# Reading a minibinder interface on a Rieske domain

The surface covered by the binder is a long loop and its neighboring strands on a Rieske domain-containing protein from Actinomycetota. It mixes hydrophobic side chains, exposed backbone groups and several charges.

Target sequence: MIEVGSLDDFPPRTVTVVPAAGVEVGIVRWDGDDVYALRNVCPHALGPVCAGRLGPKIVAPRGDPMGLDVDESCPVIACAWHGWEFDVRTGQAVWPDGRMRVKTYPARVVRGRVVVALDRTDVDPGPAVEP

The starting minibinder, 67 residues long: GNYDYYPLLRSGEAKLIAKKKKDGSIRAIVYVIDPDTGKEEIEEFPLPKKSLKILKDRGLINEIIEQ

The predicted pose of the binder on its target:
């Protein structure tokens, strides 16, 4: 795992783009020690998805065109280019369709430091599953 | 009909102006560009204060007008 900074370098409810291992990674800090890592490439048009807006998933009930709510348990980043929204935890698109995915990386806080597990370019998909 | 304009606001295919009335009520005026004709279609709805805050926090309000 690669250390990308102190937790204090990442304000709550923000995304901060950092260079890591030759790629740009967006570090999302939600609440407390909730951190996530996304590659800064939108799968739709290759735009910088992490330059977009971070917020809770917006819930829009049918039949009420302006009746909005939020799901605070679901952090979402909305790409500024075409408005595609992605679940930050999984990278999966939540709008307009659910088949595209932003690349995500495991991230956690260890003794106040943010660490990220980046993929290798020649990745062995993992050691063989032990029998 | 009943539409969910939230996706269109996120894509920029719709624009929203919030009009605050003197009585404290808020109206959403939503402009949508028909992709086939290029014409603006305009819809107006009551805008709950909770929804205004959500849209404002996400940067999806183009303008707020006070009367």

All structures and binding outcomes here are computed predictions, with no measured affinities behind them.

At the start, the binder's first helix meets target I58, P65, E85 and W95. Its strands and an adjoining loop surround target M66, and its second helix lies along target I58, L68, D69 and V70. Each design adds mutations to the template, meaning the best binder so far, and is compared with it.

## 1. F45A + R58G

F45A + R58G is predicted to be tolerated, and the template stays as it is. Binder F45 covers target P65 and M66, whereas alanine only grazes M66. Glycine at binder position 58 gives up a salt bridge to target E85, contact with I58 and hydrogen bonds to R53 and P56. The binder repositions, with its Y6 reaching target A60 and its D57 forming a backbone hydrogen bond with target R53, which may offset the losses.

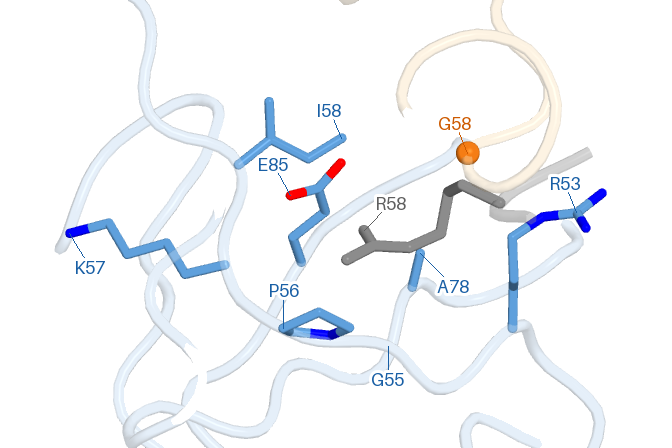
R58G is shown near target R53, P56, I58 and E85, with the old side chain gray, the new one orange and target residues blue. Dashes in these pictures mark polar contacts in a single prediction; the text follows the consensus of the predictions, so the two can differ.

## 2. Y6T + L55F

Y6T + L55F is a poorer predicted binder. In the template, binder Y6 rests against target I58 and hydrogen-bonds to E85, while binder L55 touches target L68. Threonine may be too short or phenylalanine too bulky, but the variant cannot be placed reliably and the two effects cannot be separated.

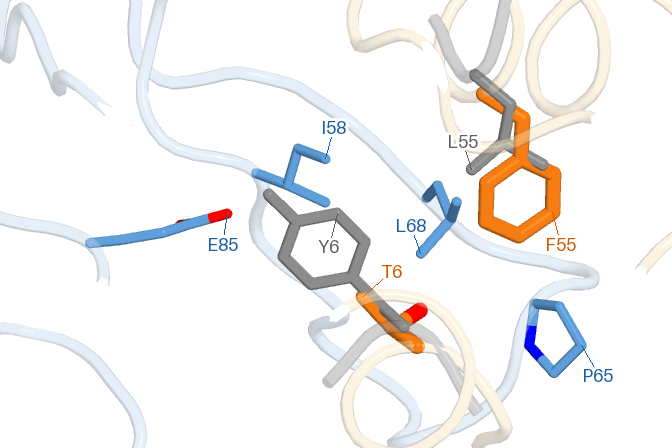
Y6T and L55F are shown with target I58, P65, L68 and E85.

## 3. Y6N

Y6N alone is predicted to be severely damaging, and no dependable binding arrangement emerges. Tyrosine offers a broad ring to target I58 and a distant hydroxyl to target E85. Asparagine can also donate hydrogen bonds, so the likely problem is its lack of reach and hydrophobic surface.

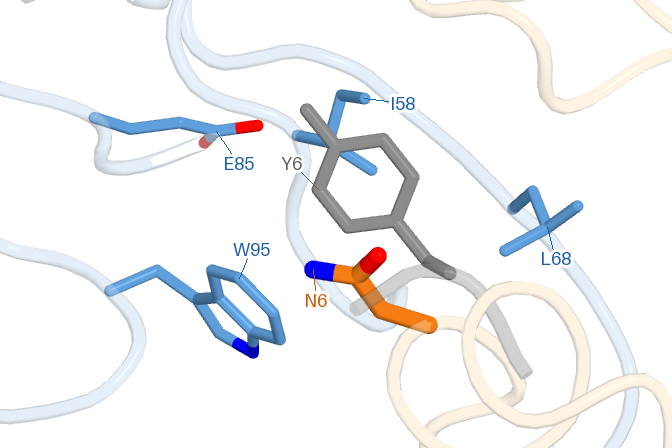
Y6N is shown among target I58, L68, E85 and W95.

## 4. N2S

N2S is computed to be about neutral and is not carried forward. Binder N2 only brushes target G63 and P65, and serine makes no lasting contact. Binder R10 and S11 pick up target A78 and H82, respectively, without evident benefit. This position seems peripheral.

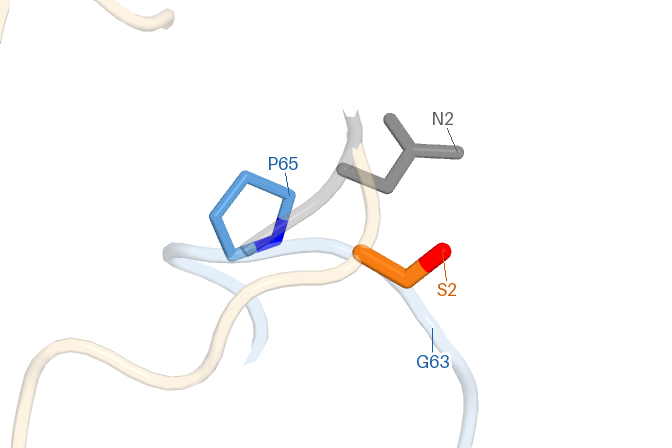
N2S is shown beside target G63 and P65.

## 5. A28E + L47A + D57G

A28E + L47A + D57G is predicted to impair binding. Binder A28 and L47 both touch target M66, while binder D57 hardly reaches target R53. Adding charge beside the methionine while trimming a leucine could spoil its hydrophobic shelter, and glycine could loosen the second helix. The variant's placement is too uncertain to test these ideas.

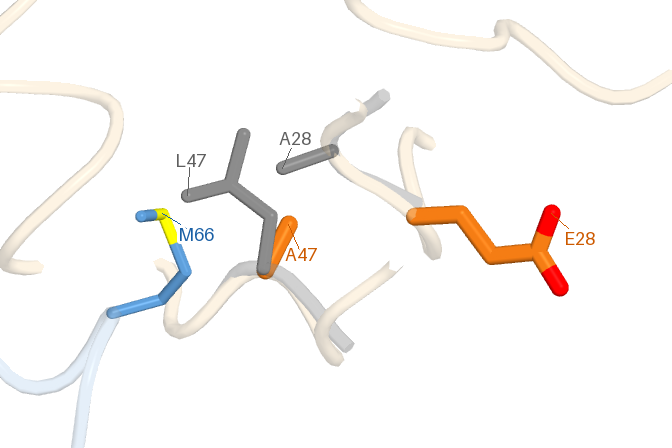
A28E and L47A are shown around target M66, with the variant overlaid on the template's pose.

## 6. P7E

P7E is predicted to be advantageous and becomes the template. Binder P7 leans against target W95, whereas glutamate hydrogen-bonds to it, a natural pairing of a carboxylate with an indole NH. The binder also resettles: its D57 gains a backbone hydrogen bond with target R53, while its R58 loses hydrogen bonds to target R53 and P56. The gain belongs to this mutation, but could arise from the new bond or the overall adjustment.

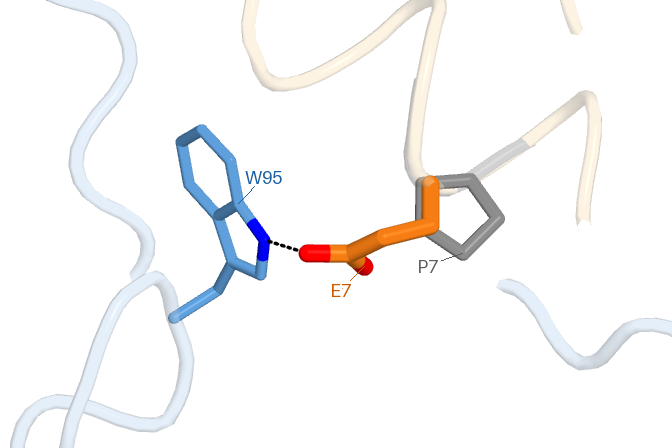
P7E is shown beside target W95, with the previous binder overlaid on the new pose.

## 7. N2P + Y5V + R10K

N2P + Y5V + R10K is inferior by the score. Binder P2 makes only slight contact with target P65, and V5 keeps target M66 while exchanging P65 for L68. Binder K10 preserves arginine's salt bridge to target E85 and adds a hydrogen bond to the G83 backbone. However, the binder moves, its A28 and L47 leave target M66, and its F45 leaves P65. Those losses may outweigh the local gains.

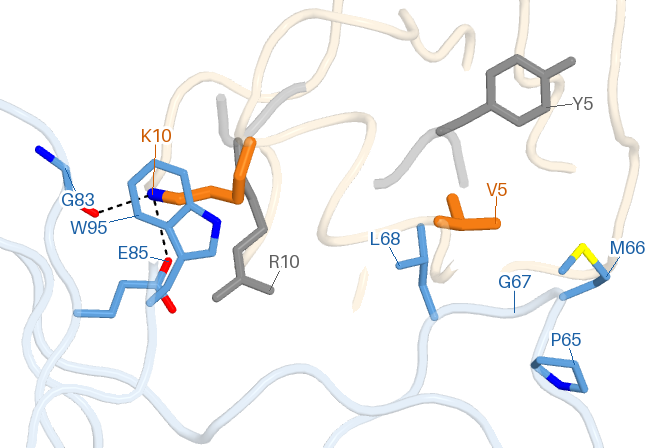
R10K and Y5V are shown with target P65, M66, L68, G83, E85 and W95.

## 8. D4N + F45Y + R58Q

D4N + F45Y + R58Q is a better predicted binder, and all three mutations enter the template. Binder D4 has no persistent partner, but N4 touches target A60 and hydrogen-bonds to the backbone of P61, D64 and G67. Unlike aspartate, an amide can donate to backbone carbonyls. Binder Y5 also gains a backbone-to-backbone bond with target P65.

Binder Y45 retains target P65 and M66, while Q58 keeps target I58 but gives up the E85 salt bridge. The new loop contacts are a plausible source of the gain, though no mutation is isolated here.

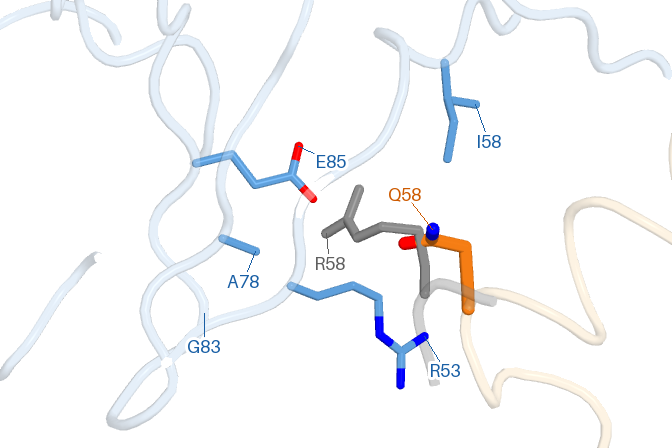
R58Q is shown near target R53, I58, G83 and E85.

## 9. L47V + P48Y + I54F

L47V + P48Y + I54F is computed to be strongly unfavorable and yields no trustworthy complex. Binder L47 and P48 adjoin target M66, and binder I54 fits among target I58, L68, D69 and V70. Two added aromatic rings may crowd these sites, while valine shortens the reach toward M66.

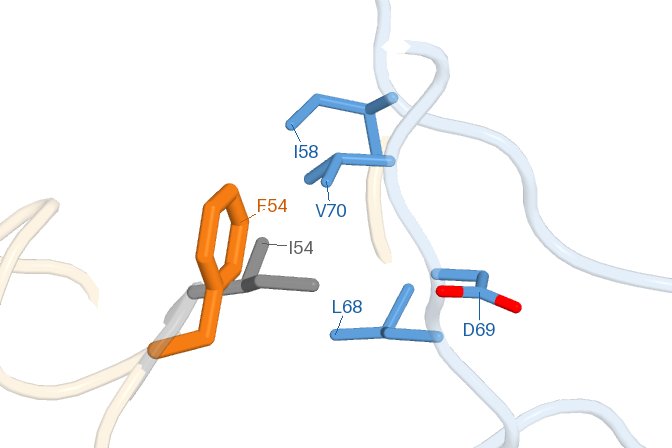
I54F is shown among target I58, L68, D69 and V70.

## 10. N4Y

N4Y is predicted to be damaging. Tyrosine loses the asparagine's contact with target A60 and its hydrogen bonds to P61, D64 and G67. The backbone bond between binder Y5 and target P65 also disappears. This single change supports the idea that a compact amide at position 4 secures the binder to the target loop.

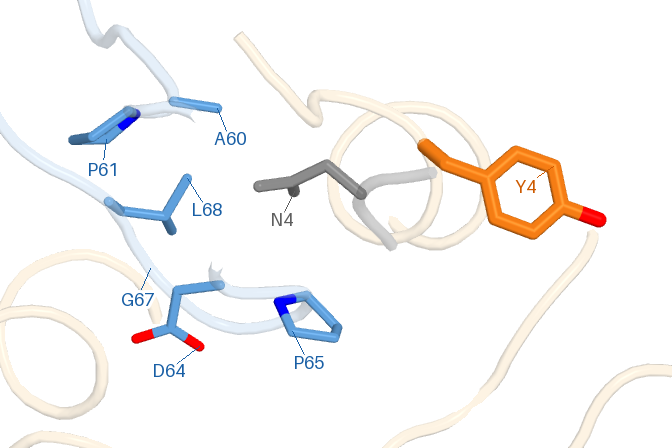
N4Y is shown beside target A60, P61, D64 and G67.

## 11. Y5V + Y45E

Y5V + Y45E is predicted to improve binding and becomes the template. Both binder positions lose side-chain contact with target P65 but keep M66, and V5 preserves the backbone bond to P65. Binder Y3 now lies against target P65, and Y6 gains hydrogen bonds to target R53 and E85, although binder L16 leaves target M66.

Removing two rings may let their neighbors settle more favorably. Y5V also appears in design 7, so its value may depend on the accompanying residues.

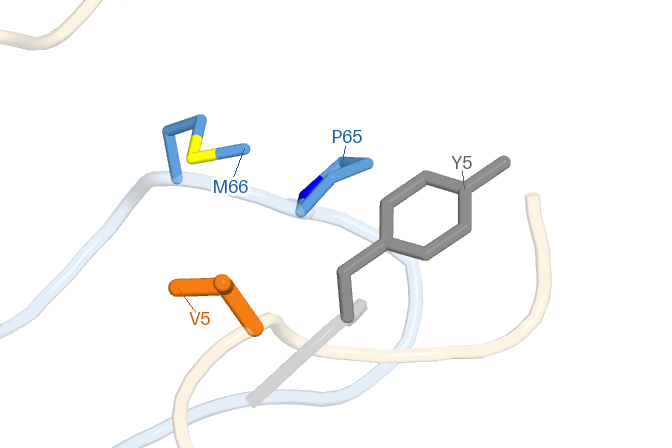
Y5V is shown next to target P65 and M66.

## 12. R10Q + E45L

R10Q + E45L is a far poorer predicted binder. Binder Q10 loses the arginine's salt bridge to target E85 and its contact with W95, while L45 loses target M66. The binder shifts, its A28 and P48 leave target M66, and its Y6 no longer bonds to target R53. Losing the positive charge is a plausible cause, but the leucine may contribute.

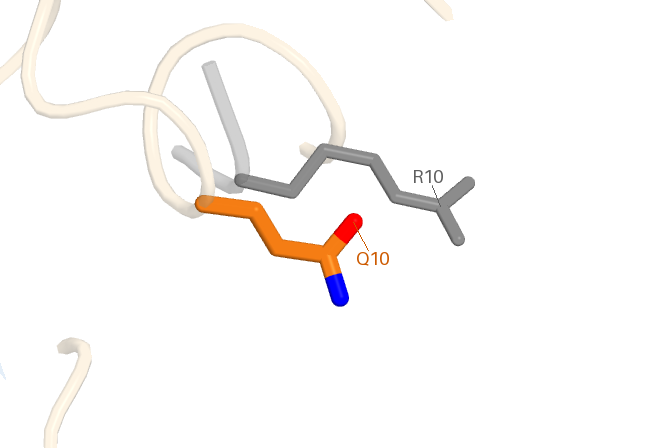
R10Q is shown with the previous binder overlaid on the new pose and no target residue near enough to draw.

## 13. V5I + R10I + E45M

V5I + R10I + E45M is markedly inferior by the score. Binder I5 adds side-chain contact with target P65, and M45 keeps target M66. Binder I10 still touches target W95 but cannot form a salt bridge with E85. Binder Y6 and Q58 also lose hydrogen bonds to target R53 and P56, respectively. A new salt bridge between binder E7 and target R62 apparently fails to compensate.

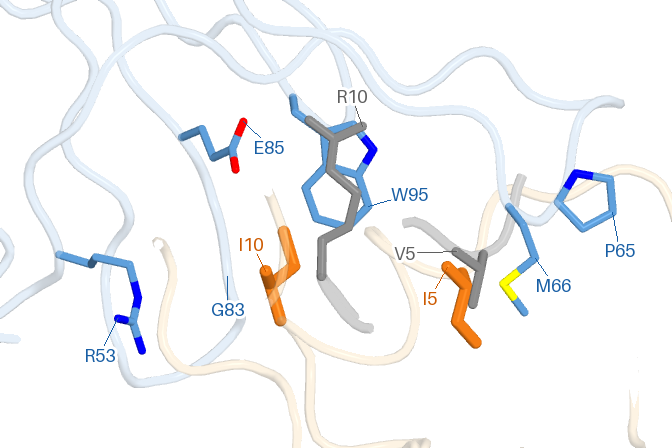
V5I and R10I are shown with target P65, M66, E85 and W95.

## 14. Y3F + A28E + K50E

Y3F + A28E + K50E is predicted to impair binding greatly. Binder Y3 has a backbone bond with target G63 and rests against P65, whereas F3 merely skims that loop. Binder E28 loses the alanine's contact with target M66. At binder position 50, charge reversal removes the salt bridge to target D69 and may introduce repulsion. Each mutation gives something up, so none can be singled out.

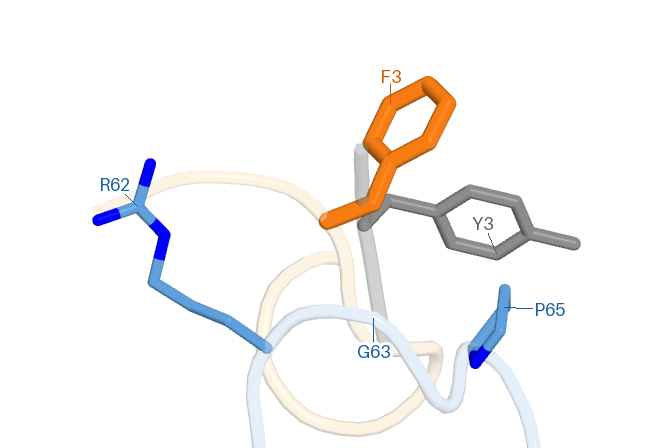
Y3F is shown near target R62, G63 and P65.

## 15. Y3V + L55V

Y3V + L55V is computed to be unfavorable. Binder V3 loses the backbone bond with target G63 and scarcely meets P65, while V55 hardly reaches target L68. Binder S11 and A28 also leave target W95 and M66, respectively. Valine may simply be too short at one or both sites.

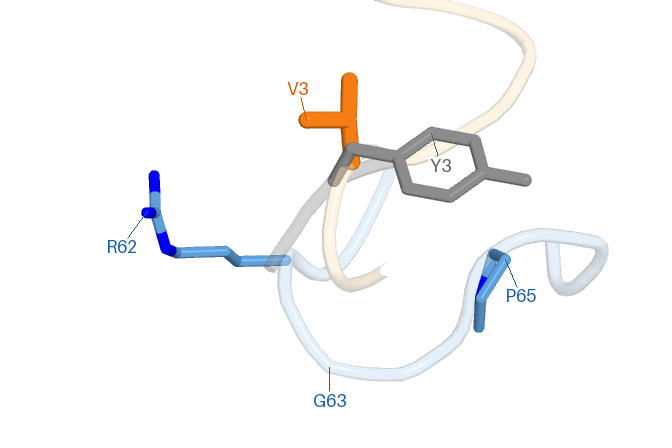
Y3V is shown beside target R62, G63 and P65.

## 16. A28F + E45R + L60F

A28F + E45R + L60F is predicted to be highly damaging. Binder R45 retains target M66, but F28 loses it, and binder F60 loses the leucine's contact with target R53. Binder N4 also loses hydrogen bonds to target P61 and D64. Despite their size, the new rings make no lasting contacts, which suggests a poor fit.

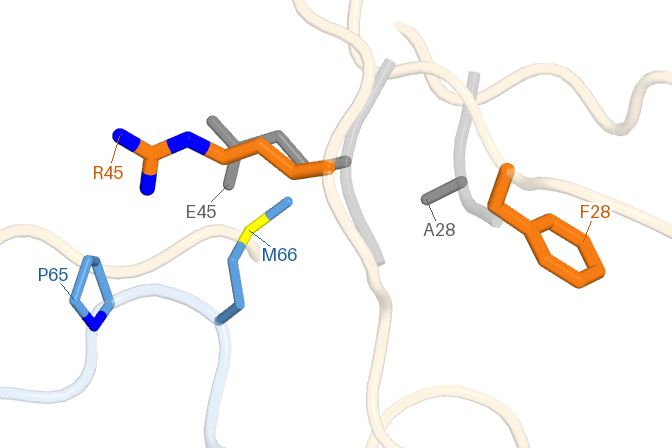
E45R and A28F are shown with target P65 and M66.

## 17. E7A + E45A + L55M

E7A + E45A + L55M is a much poorer predicted binder. The local contacts do little to explain it: binder E7 is only marginally touching target R62 and W95 in this template, A7 still grazes W95, A45 keeps target M66 and M55 keeps target L68. The damage may be indirect, since binder Y6 loses its hydrogen bonds to target R53 and E85, and Y3 leaves target P65.

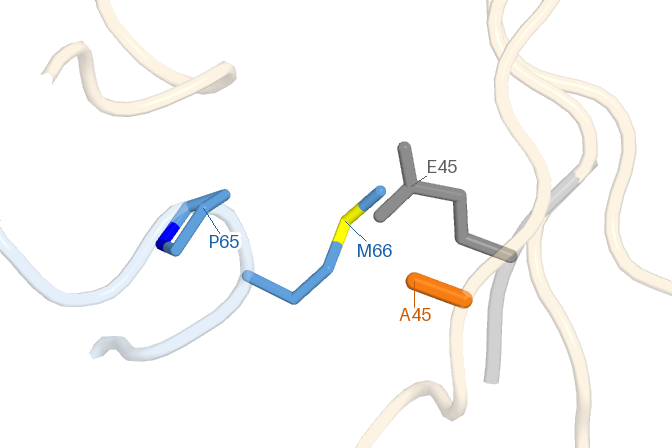
E45A is shown near target P65 and M66.

## What this target asks of a binder

The best binder is design 11, carrying D4N + Y5V + P7E + F45E + R58Q relative to the start. It is a far better predicted binder than the starting design, and its interface is modelled with confidence.

Final sequence: GNYNVYELLRSGEAKLIAKKKKDGSIRAIVYVIDPDTGKEEIEEEPLPKKSLKILKDQGLINEIIEQ

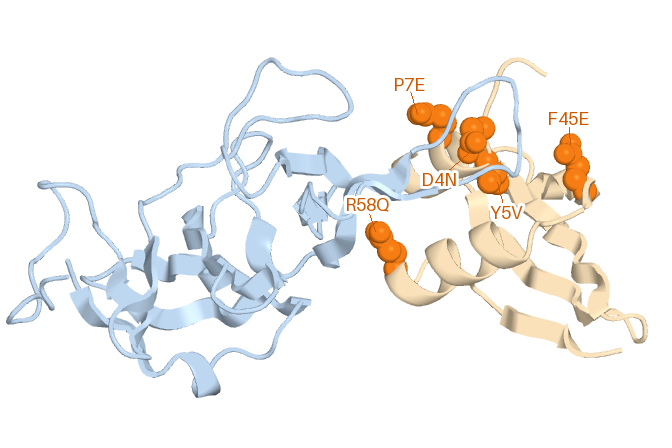
The final complex is shown with the target pale blue, the binder pale orange and side chains that differ from the start as orange spheres.

Single mutations give the clearest lessons. The predictions favor asparagine at binder position 4, bonding to the target loop's backbone, and tyrosine at position 6, covering target I58 and reaching R53 and E85. They also prefer glutamate to proline at position 7, although its hydrogen bond to target W95 does not persist.

Combined mutations suggest keeping binder Y3 against target G63 and P65, R10 paired with target E85, and K50 paired with target D69. Around target M66, they favor compact binder V5 and A28 alongside L47 and P48. Glutamate is the favored residue at binder position 45, though its contacts do not show why. On the second helix, aliphatic I54 and L55 cover target L68, S51 bonds to the target backbone, and Q58 bonds to target R53 and P56.

The predictions argue against a bulky ring at binder position 4 and a short side chain at 6. More tentatively, they disfavor removing the positive charge at 10 or 50, placing charge or bulk at 28, and adding aromatic rings at 48, 54 or 60.